The target is organic hydroperoxide resistance protein from Carnobacteriaceae.

Target sequence: MKDRKPLFHAEIVNETGVNGQAFVKNGGLNVKLSSPLSDEDGTNPEELLGLSFSTCLNATIQSLLKARGKENESRVEVHVDYMREPSGIGFFFNVEAFAKIEGLSFEESKKIVEEAENRCPVSKLLAGSQTVSVTAVEQF

Starting minibinder sequence: GEKELQEAVEDLIIALKMQGNNLEKIVRNVKSRKDAIEMLKEWEELVEEVMAMIEKEGKDDPKFMKQYKEFKKALARIRAKIKELEQ

The two are predicted to dock like this:
Amino acid sequence: MKDRKPLFHAEIVNETGVNGQAFVKNGGLNVKLSSPLSDEDGTNPEELLGLSFSTCLNATIQSLLKARGKENESRVEVHVDYMREPSGIGFFFNVEAFAKIEGLSFEESKKIVEEAENRCPVSKLLAGSQTVSVTAVEQF
Amino acid sequence: GEKELQEAVEDLIIALKMQGNNLEKIVRNVKSRKDAIEMLKEWEELVEEVMAMIEKEGKDDPKFMKQYKEFKKALARIRAKIKELEQ
């Protein structure tokens, strides 16, 4: 097997945790961070995870549609809940991705969404998690 | 076969949509010109491999030839950027 070089590289810095900023080295995205319990404006791990997953999944869906000669529009919503463990000790994220593809039968949409889940790099990273799901929907 | 070709074409479209159409960002994010060239050469190889698969197995299919034209444009941009970095 060939030893592959990366196709993209990014280095992200966070020095403050949930208050302050996080940024991509060498210019690029800079985001203000705040605790979800704070009144201050800023993003958090839940929103960043949802933004990453929704972007990757929808881009994958749209790429599959294009590859198959289709121009249907798609929308992905990712819901990220910060949850207590059932035992009452500890916390976790529950992540649900929902995808709608306009102008296809529901059966066809389910197939494309399932294929997108298997091809999306972010979904691959999350594979095996008991608290992540991807579902095709007709309506949100 | 045709299934393998379809999957390779799909994967390249995904890769290009996600990252490969923003060559300036690819180059900006690495520490050295050498690393940037190596990264772009990985893209070049990837695009060339899929185009070769289309040439071998998909030449008579308008769907694949439409994508081939788009990949050829992407390849030209990648090669131009490599040449720029190599002087």

However plausible they seem, all structures and binding outcomes here are computed, not measured.

## Variant 1: D11Q and N29L

How do the binder mutations D11Q and N29L affect the bound state?

Result: It is predicted to be greatly destabilised, so the starting design remains the current lead. In that design, binder Asp11 forms a salt bridge with target Arg119, and binder Asn29 hydrogen-bonds to the backbone of target His9. Glutamine lacks the charge and leucine the polar group, so either loss could matter, but the variant cannot be placed reliably on the target.

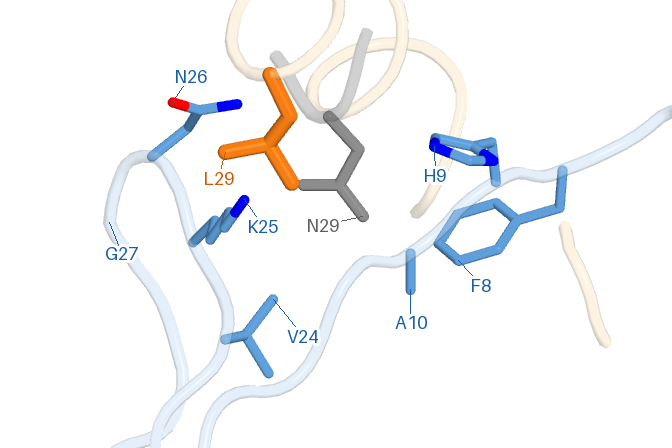
N29L laid onto the starting pose (old side chain gray, new orange), with target residues including Phe8, His9 and Asn26 in blue. Here and below, any dashes link polar atoms that lie close in one sampled model; only those that persist from model to model count as bonds in the text.

## Variant 2: Q67H

Does Q67H confer improved recognition of the target?

Result: Yes, predicted recognition improves, and this becomes the current lead. In binder helix 4, Gln67 only grazes target Lys66. Histidine rests against target Lys66 and Ala67 and hydrogen-bonds to the latter's backbone, probably anchoring this helix better.

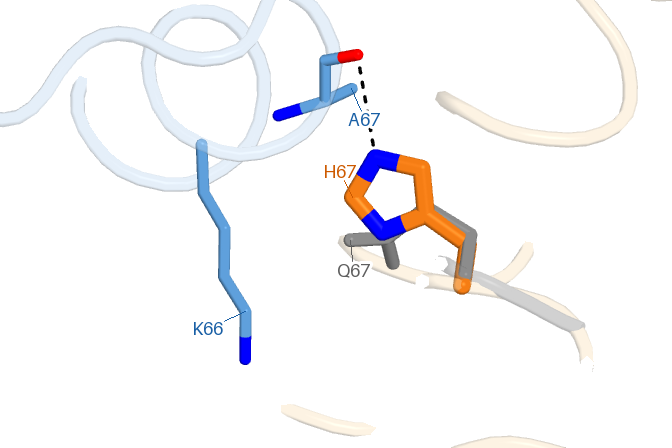
Q67H beside target Lys66 and Ala67.

## Variant 3: D11G

Is the D11G variant a poorer binder than the current lead?

Result: Yes, it is predicted to be poorer. Glycine removes the salt bridge from binder helix 1 to target Arg119 and may also loosen the helix. Binder Ile14 gains contact with that arginine, apparently without compensating.

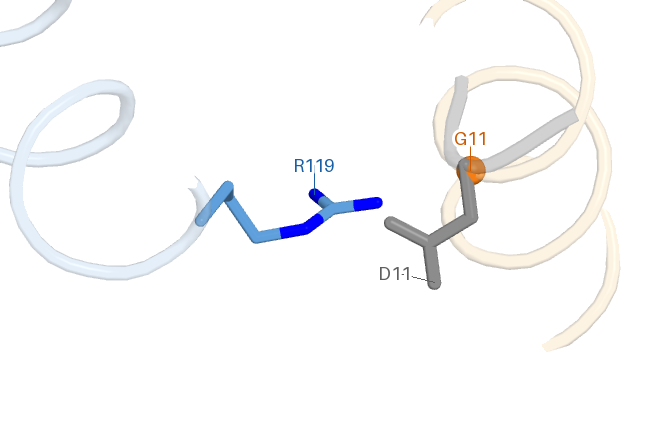
D11G beside target Arg119.

## Variant 4: I13S

How would you characterise the impact of I13S on the bound state?

Result: The modelled bound state is destabilised. Ile13 in binder helix 1 lies against target Ser63 and Ala67, which the small, polar serine scarcely reaches. Lost nonpolar coverage is a likely cause, though contacts with target Gln62, Lys66 and Arg68 also disappear elsewhere.

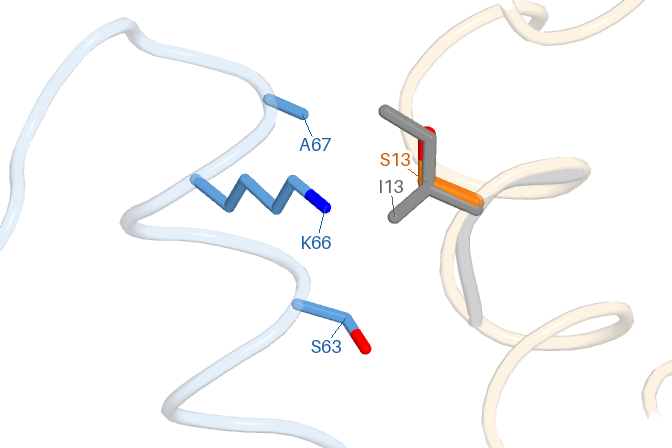
I13S beside target Ser63, Lys66 and Ala67.

## Variant 5: K31H

Does K31H improve recognition of the target?

Result: No; predicted recognition is essentially unaffected, and the lead stays. Lys31, in a binder loop, only brushes target Glu11, whereas histidine hydrogen-bonds to it. The new bond may do little more than replace bonds to water.

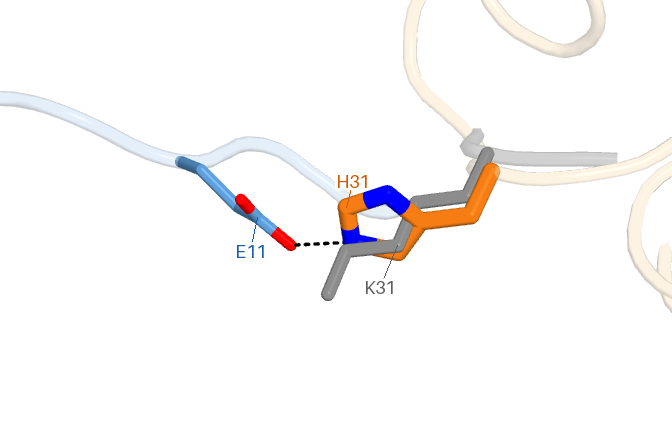
K31H beside target Glu11.

## Variant 6: D11S and E70D

Is the variant with D11S and E70D a poorer binder than the current lead?

Result: Yes, it is predicted to be far poorer. Binder Ser11 offers target Arg119 a hydrogen bond in place of a salt bridge, while binder position 70, in helix 4, has no lasting target contact before or after. Losing the charge again looks costly, although E70D may share the blame.

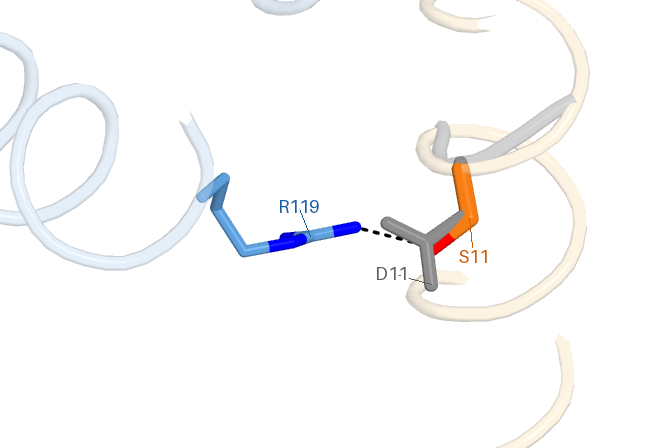
D11S beside target Arg119.

## Variant 7: K17D and K63L

What do K17D and K63L do to the bound state?

Result: It is predicted to be stabilised, and both join Q67H in the current lead. In binder helix 1, Lys17 lies along target Ala59, Gln62 and Ser63; aspartate instead hydrogen-bonds to that serine and forms a salt bridge with target Lys66. In binder helix 4, Leu63 keeps the lysine's contact with target Arg68 and adds target Gly69. Both mutations remove positive charge near a basic stretch of the target, so either could help.

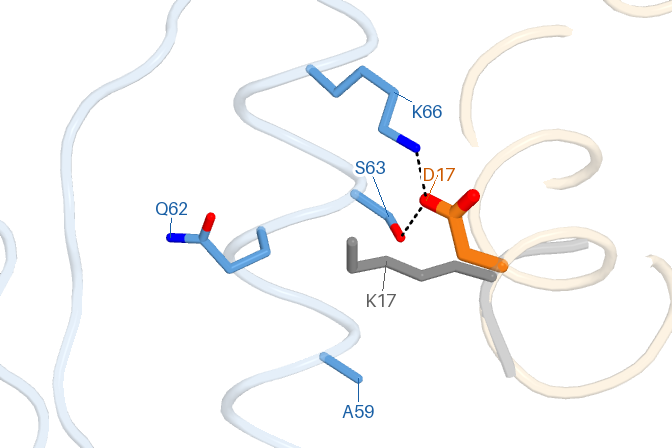
K17D beside target Ala59, Gln62, Ser63 and Lys66.

## Variant 8: L63D

Does L63D confer improved recognition?

Result: No, predicted recognition worsens. Binder Leu63 sits against target Arg68 and Gly69, while aspartate finds no stable partner despite the nearby arginine. This spot seems to reward nonpolar contact over opposite charge.

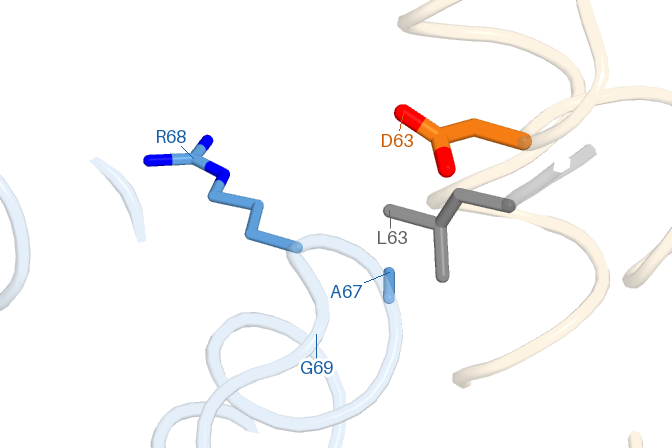
L63D beside target Ala67, Arg68 and Gly69.

## Variant 9: E45A and E49I

Do E45A and E49I make a poorer binder than the current lead?

Result: No, the prediction is an equivalent binder, and neither is kept. Binder helix 3 loses Glu45's salt bridges to target Lys2 and Arg4, along with Glu49's faint contact with that arginine. These pairings with the target's N-terminal loop appear dispensable, though a new bridge from binder Glu38 to target Lys5 may compensate.

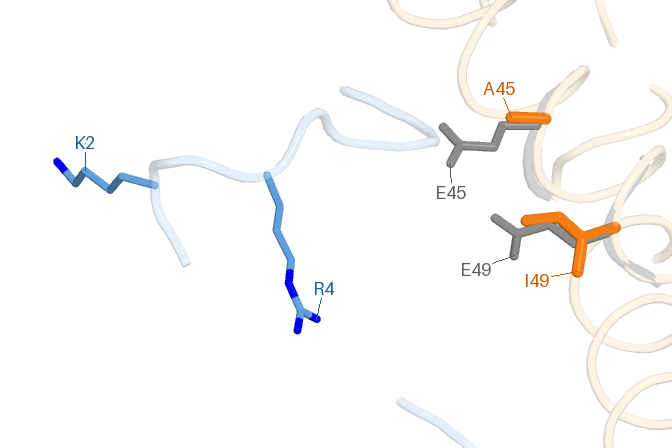
E45A and E49I beside target Lys2 and Arg4.

## Variant 10: Q6L and M18R

How would you characterise the impact of Q6L and M18R on the bound state?

Result: The computed bound state is destabilised. In binder helix 1, Leu6 loses the glutamine's glancing contact with target Ala67 and Arg68. Binder Arg18 keeps the methionine's contact with target Cys56, reaches target Pro121 and hydrogen-bonds to target Thr60. Partly burying a charge may outweigh these gains, but neither mutation is tested alone.

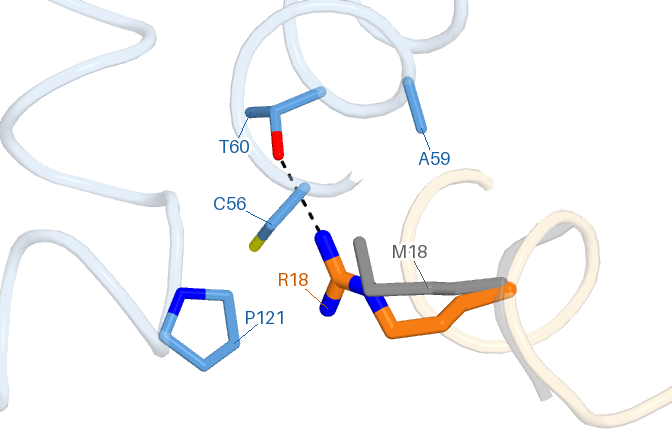
M18R beside target Cys56, Ala59, Thr60 and Pro121.

## Variant 11: I13F

Does I13F improve recognition of the target?

Result: No, recognition is predicted to worsen. Phenylalanine keeps the isoleucine's contacts with target Ser63 and Ala67 and adds Lys66. However, binder Glu7, Glu10 and Ile14 lose contacts with target Arg119, Ala67 and Thr60, respectively, suggesting that the bulky ring disturbs how helix 1 sits.

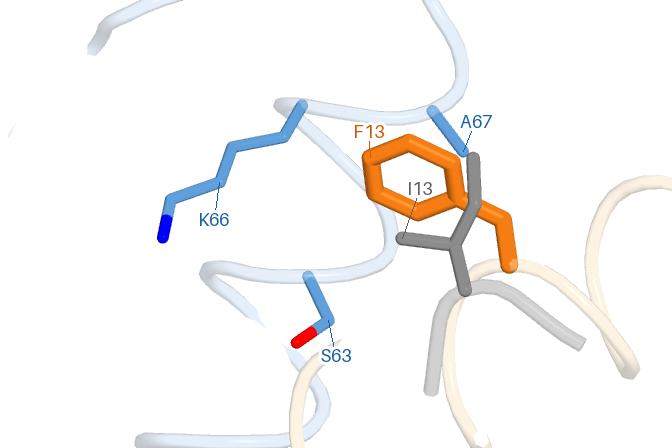
I13F beside target Ser63, Lys66 and Ala67.

## Variant 12: E42Q and E49M

Is the variant with E42Q and E49M a poorer binder than the current lead?

Result: No, it is modelled as equivalent, and the lead stays. In binder helix 3, Glu42 contacts target Arg4, Lys5 and Leu7; glutamine keeps only the lysine, and binder Met49 makes no lasting contact. Target Arg4 loses its salt bridges to binder Glu42 and Glu45, while binder Glu38 again pairs with target Lys5, hinting that these charge pairs are interchangeable.

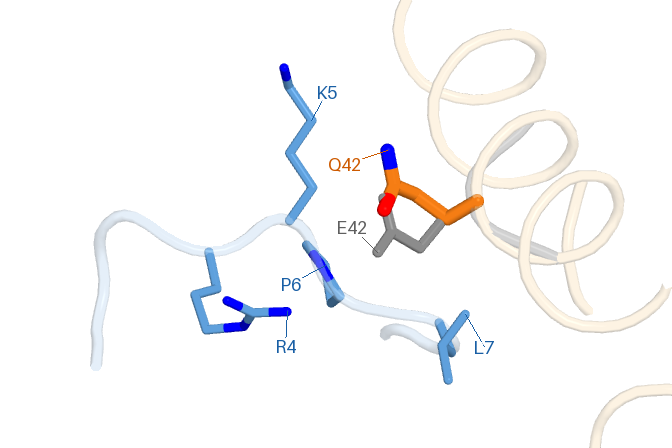
E42Q beside target Arg4, Lys5, Pro6 and Leu7.

## Variant 13: E7K and I14L

How do E7K and I14L affect the bound state?

Result: Its predicted stability is about the same, so neither is kept. In binder helix 1, Lys7 retains the backbone hydrogen bond to target Arg119 and also leans against it. Binder Leu14 still covers target Thr60 and Ser63, trading Leu64 for Ala59. Small gains elsewhere may offset the lost hydrogen bond from binder Asp17 to target Ser63.

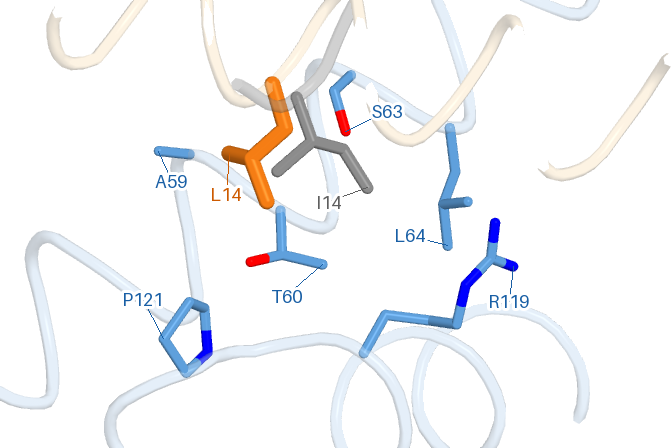
I14L beside target Ala59, Thr60, Ser63 and Leu64.

## Variant 14: M18F and L63Y

Do M18F and L63Y confer improved recognition?

Result: No, modelled recognition worsens. Binder Phe18 extends its reach from target Cys56 to Ala59 and Pro121. Binder Tyr63 trades contact with target Arg68 and Gly69 for a hydrogen bond to the backbone of target Ala67. Meanwhile, binder Glu10, Ile13 and Ile14 all lose some packing, so one or both rings may be too large.

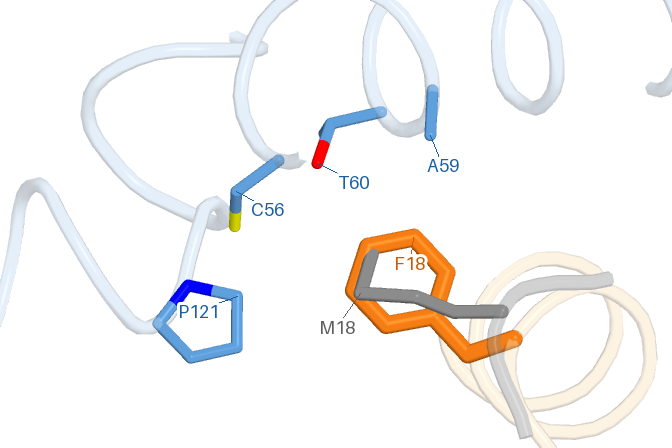
M18F beside target Cys56, Ala59, Thr60 and Pro121.

## Variant 15: E7R and V30A

Do E7R and V30A make a poorer binder than the current lead?

Result: No, this is predicted to be a better binder, and it becomes the current lead. Binder Arg7 loses the backbone hydrogen bond to target Arg119 and lies against it despite their like charges. In the binder loop, Ala30 gives up the valine's contact with target His9 and just grazes target Asn26, while binder Lys31 takes over against the histidine. Arginines can stack, but the contacts do not clearly explain the gain.

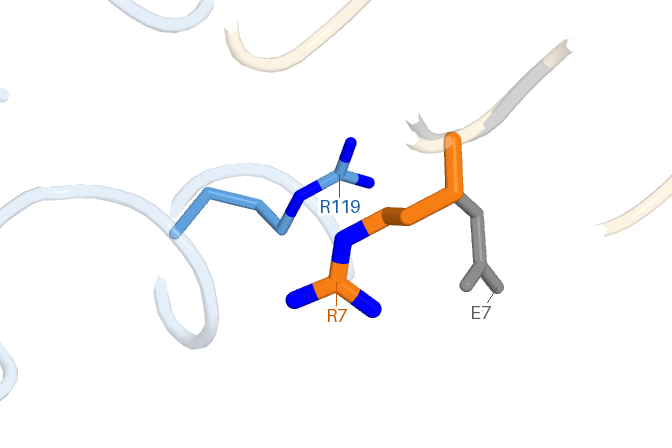
E7R beside target Arg119.

## Variant 16: E45K

How would you characterise the impact of E45K on the bound state?

Result: Its predicted stability is essentially unaltered, and the lead stays. Lysine loses the glutamate's salt bridges to target Lys2 and Arg4, and binder Glu42 loses its own bridge to that arginine and its contact with target Leu7. Tolerance of a charge reversal suggests that these pairings contribute little.

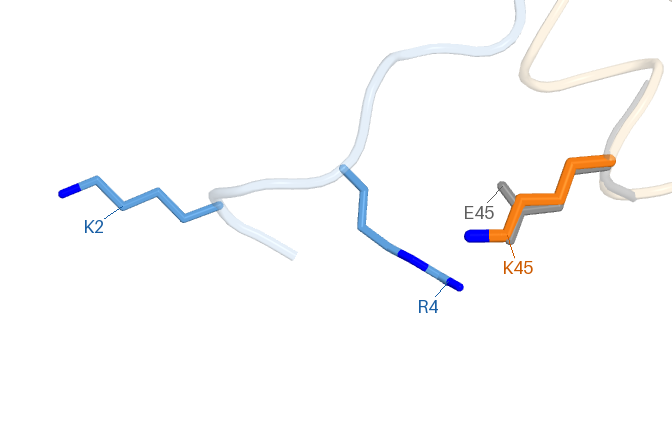
E45K beside target Lys2 and Arg4.

## What the predictions favor

The best design carries E7R, K17D, V30A, K63L and Q67H. It is predicted to bind far better than the start, with a confidently modelled interface.

Final sequence: GEKELQRAVEDLIIALDMQGNNLEKIVRNAKSRKDAIEMLKEWEELVEEVMAMIEKEGKDDPLFMKHYKEFKKALARIRAKIKELEQ

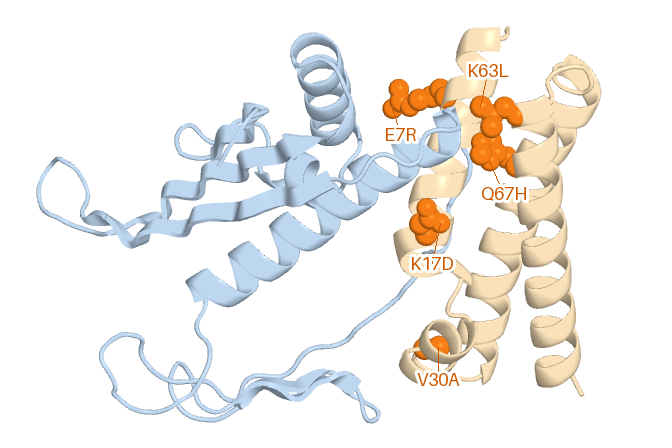
The final complex, with the target pale blue, the binder pale orange and side chains that differ from the start as orange spheres.

The predictions favor a binder whose helix 1 fits closely against the target's helical surface from Cys56 to Arg68. That means aspartate at binder position 11 for target Arg119, isoleucine at 13, and probably a branched nonpolar residue at 14 and methionine at 18. In binder helix 4, they favor Leu63 against target Arg68 and Gly69, and His67 bonding to the backbone of target Ala67. Binder Asp17, which pairs with target Lys66, is supported only together with Leu63, and binder Arg7 and Ala30 only as a pair.

Binder Asn29 and Trp43 hydrogen-bond to the target backbone at His9 and Leu7, though their individual worth is untested. The binder's acidic positions 42, 45 and 49 appear tolerant of change. The predictions argue against removing the charge at binder position 11, putting serine or phenylalanine at 13, or putting aspartate at 63, and, less certainly, against larger side chains at 18 and 63.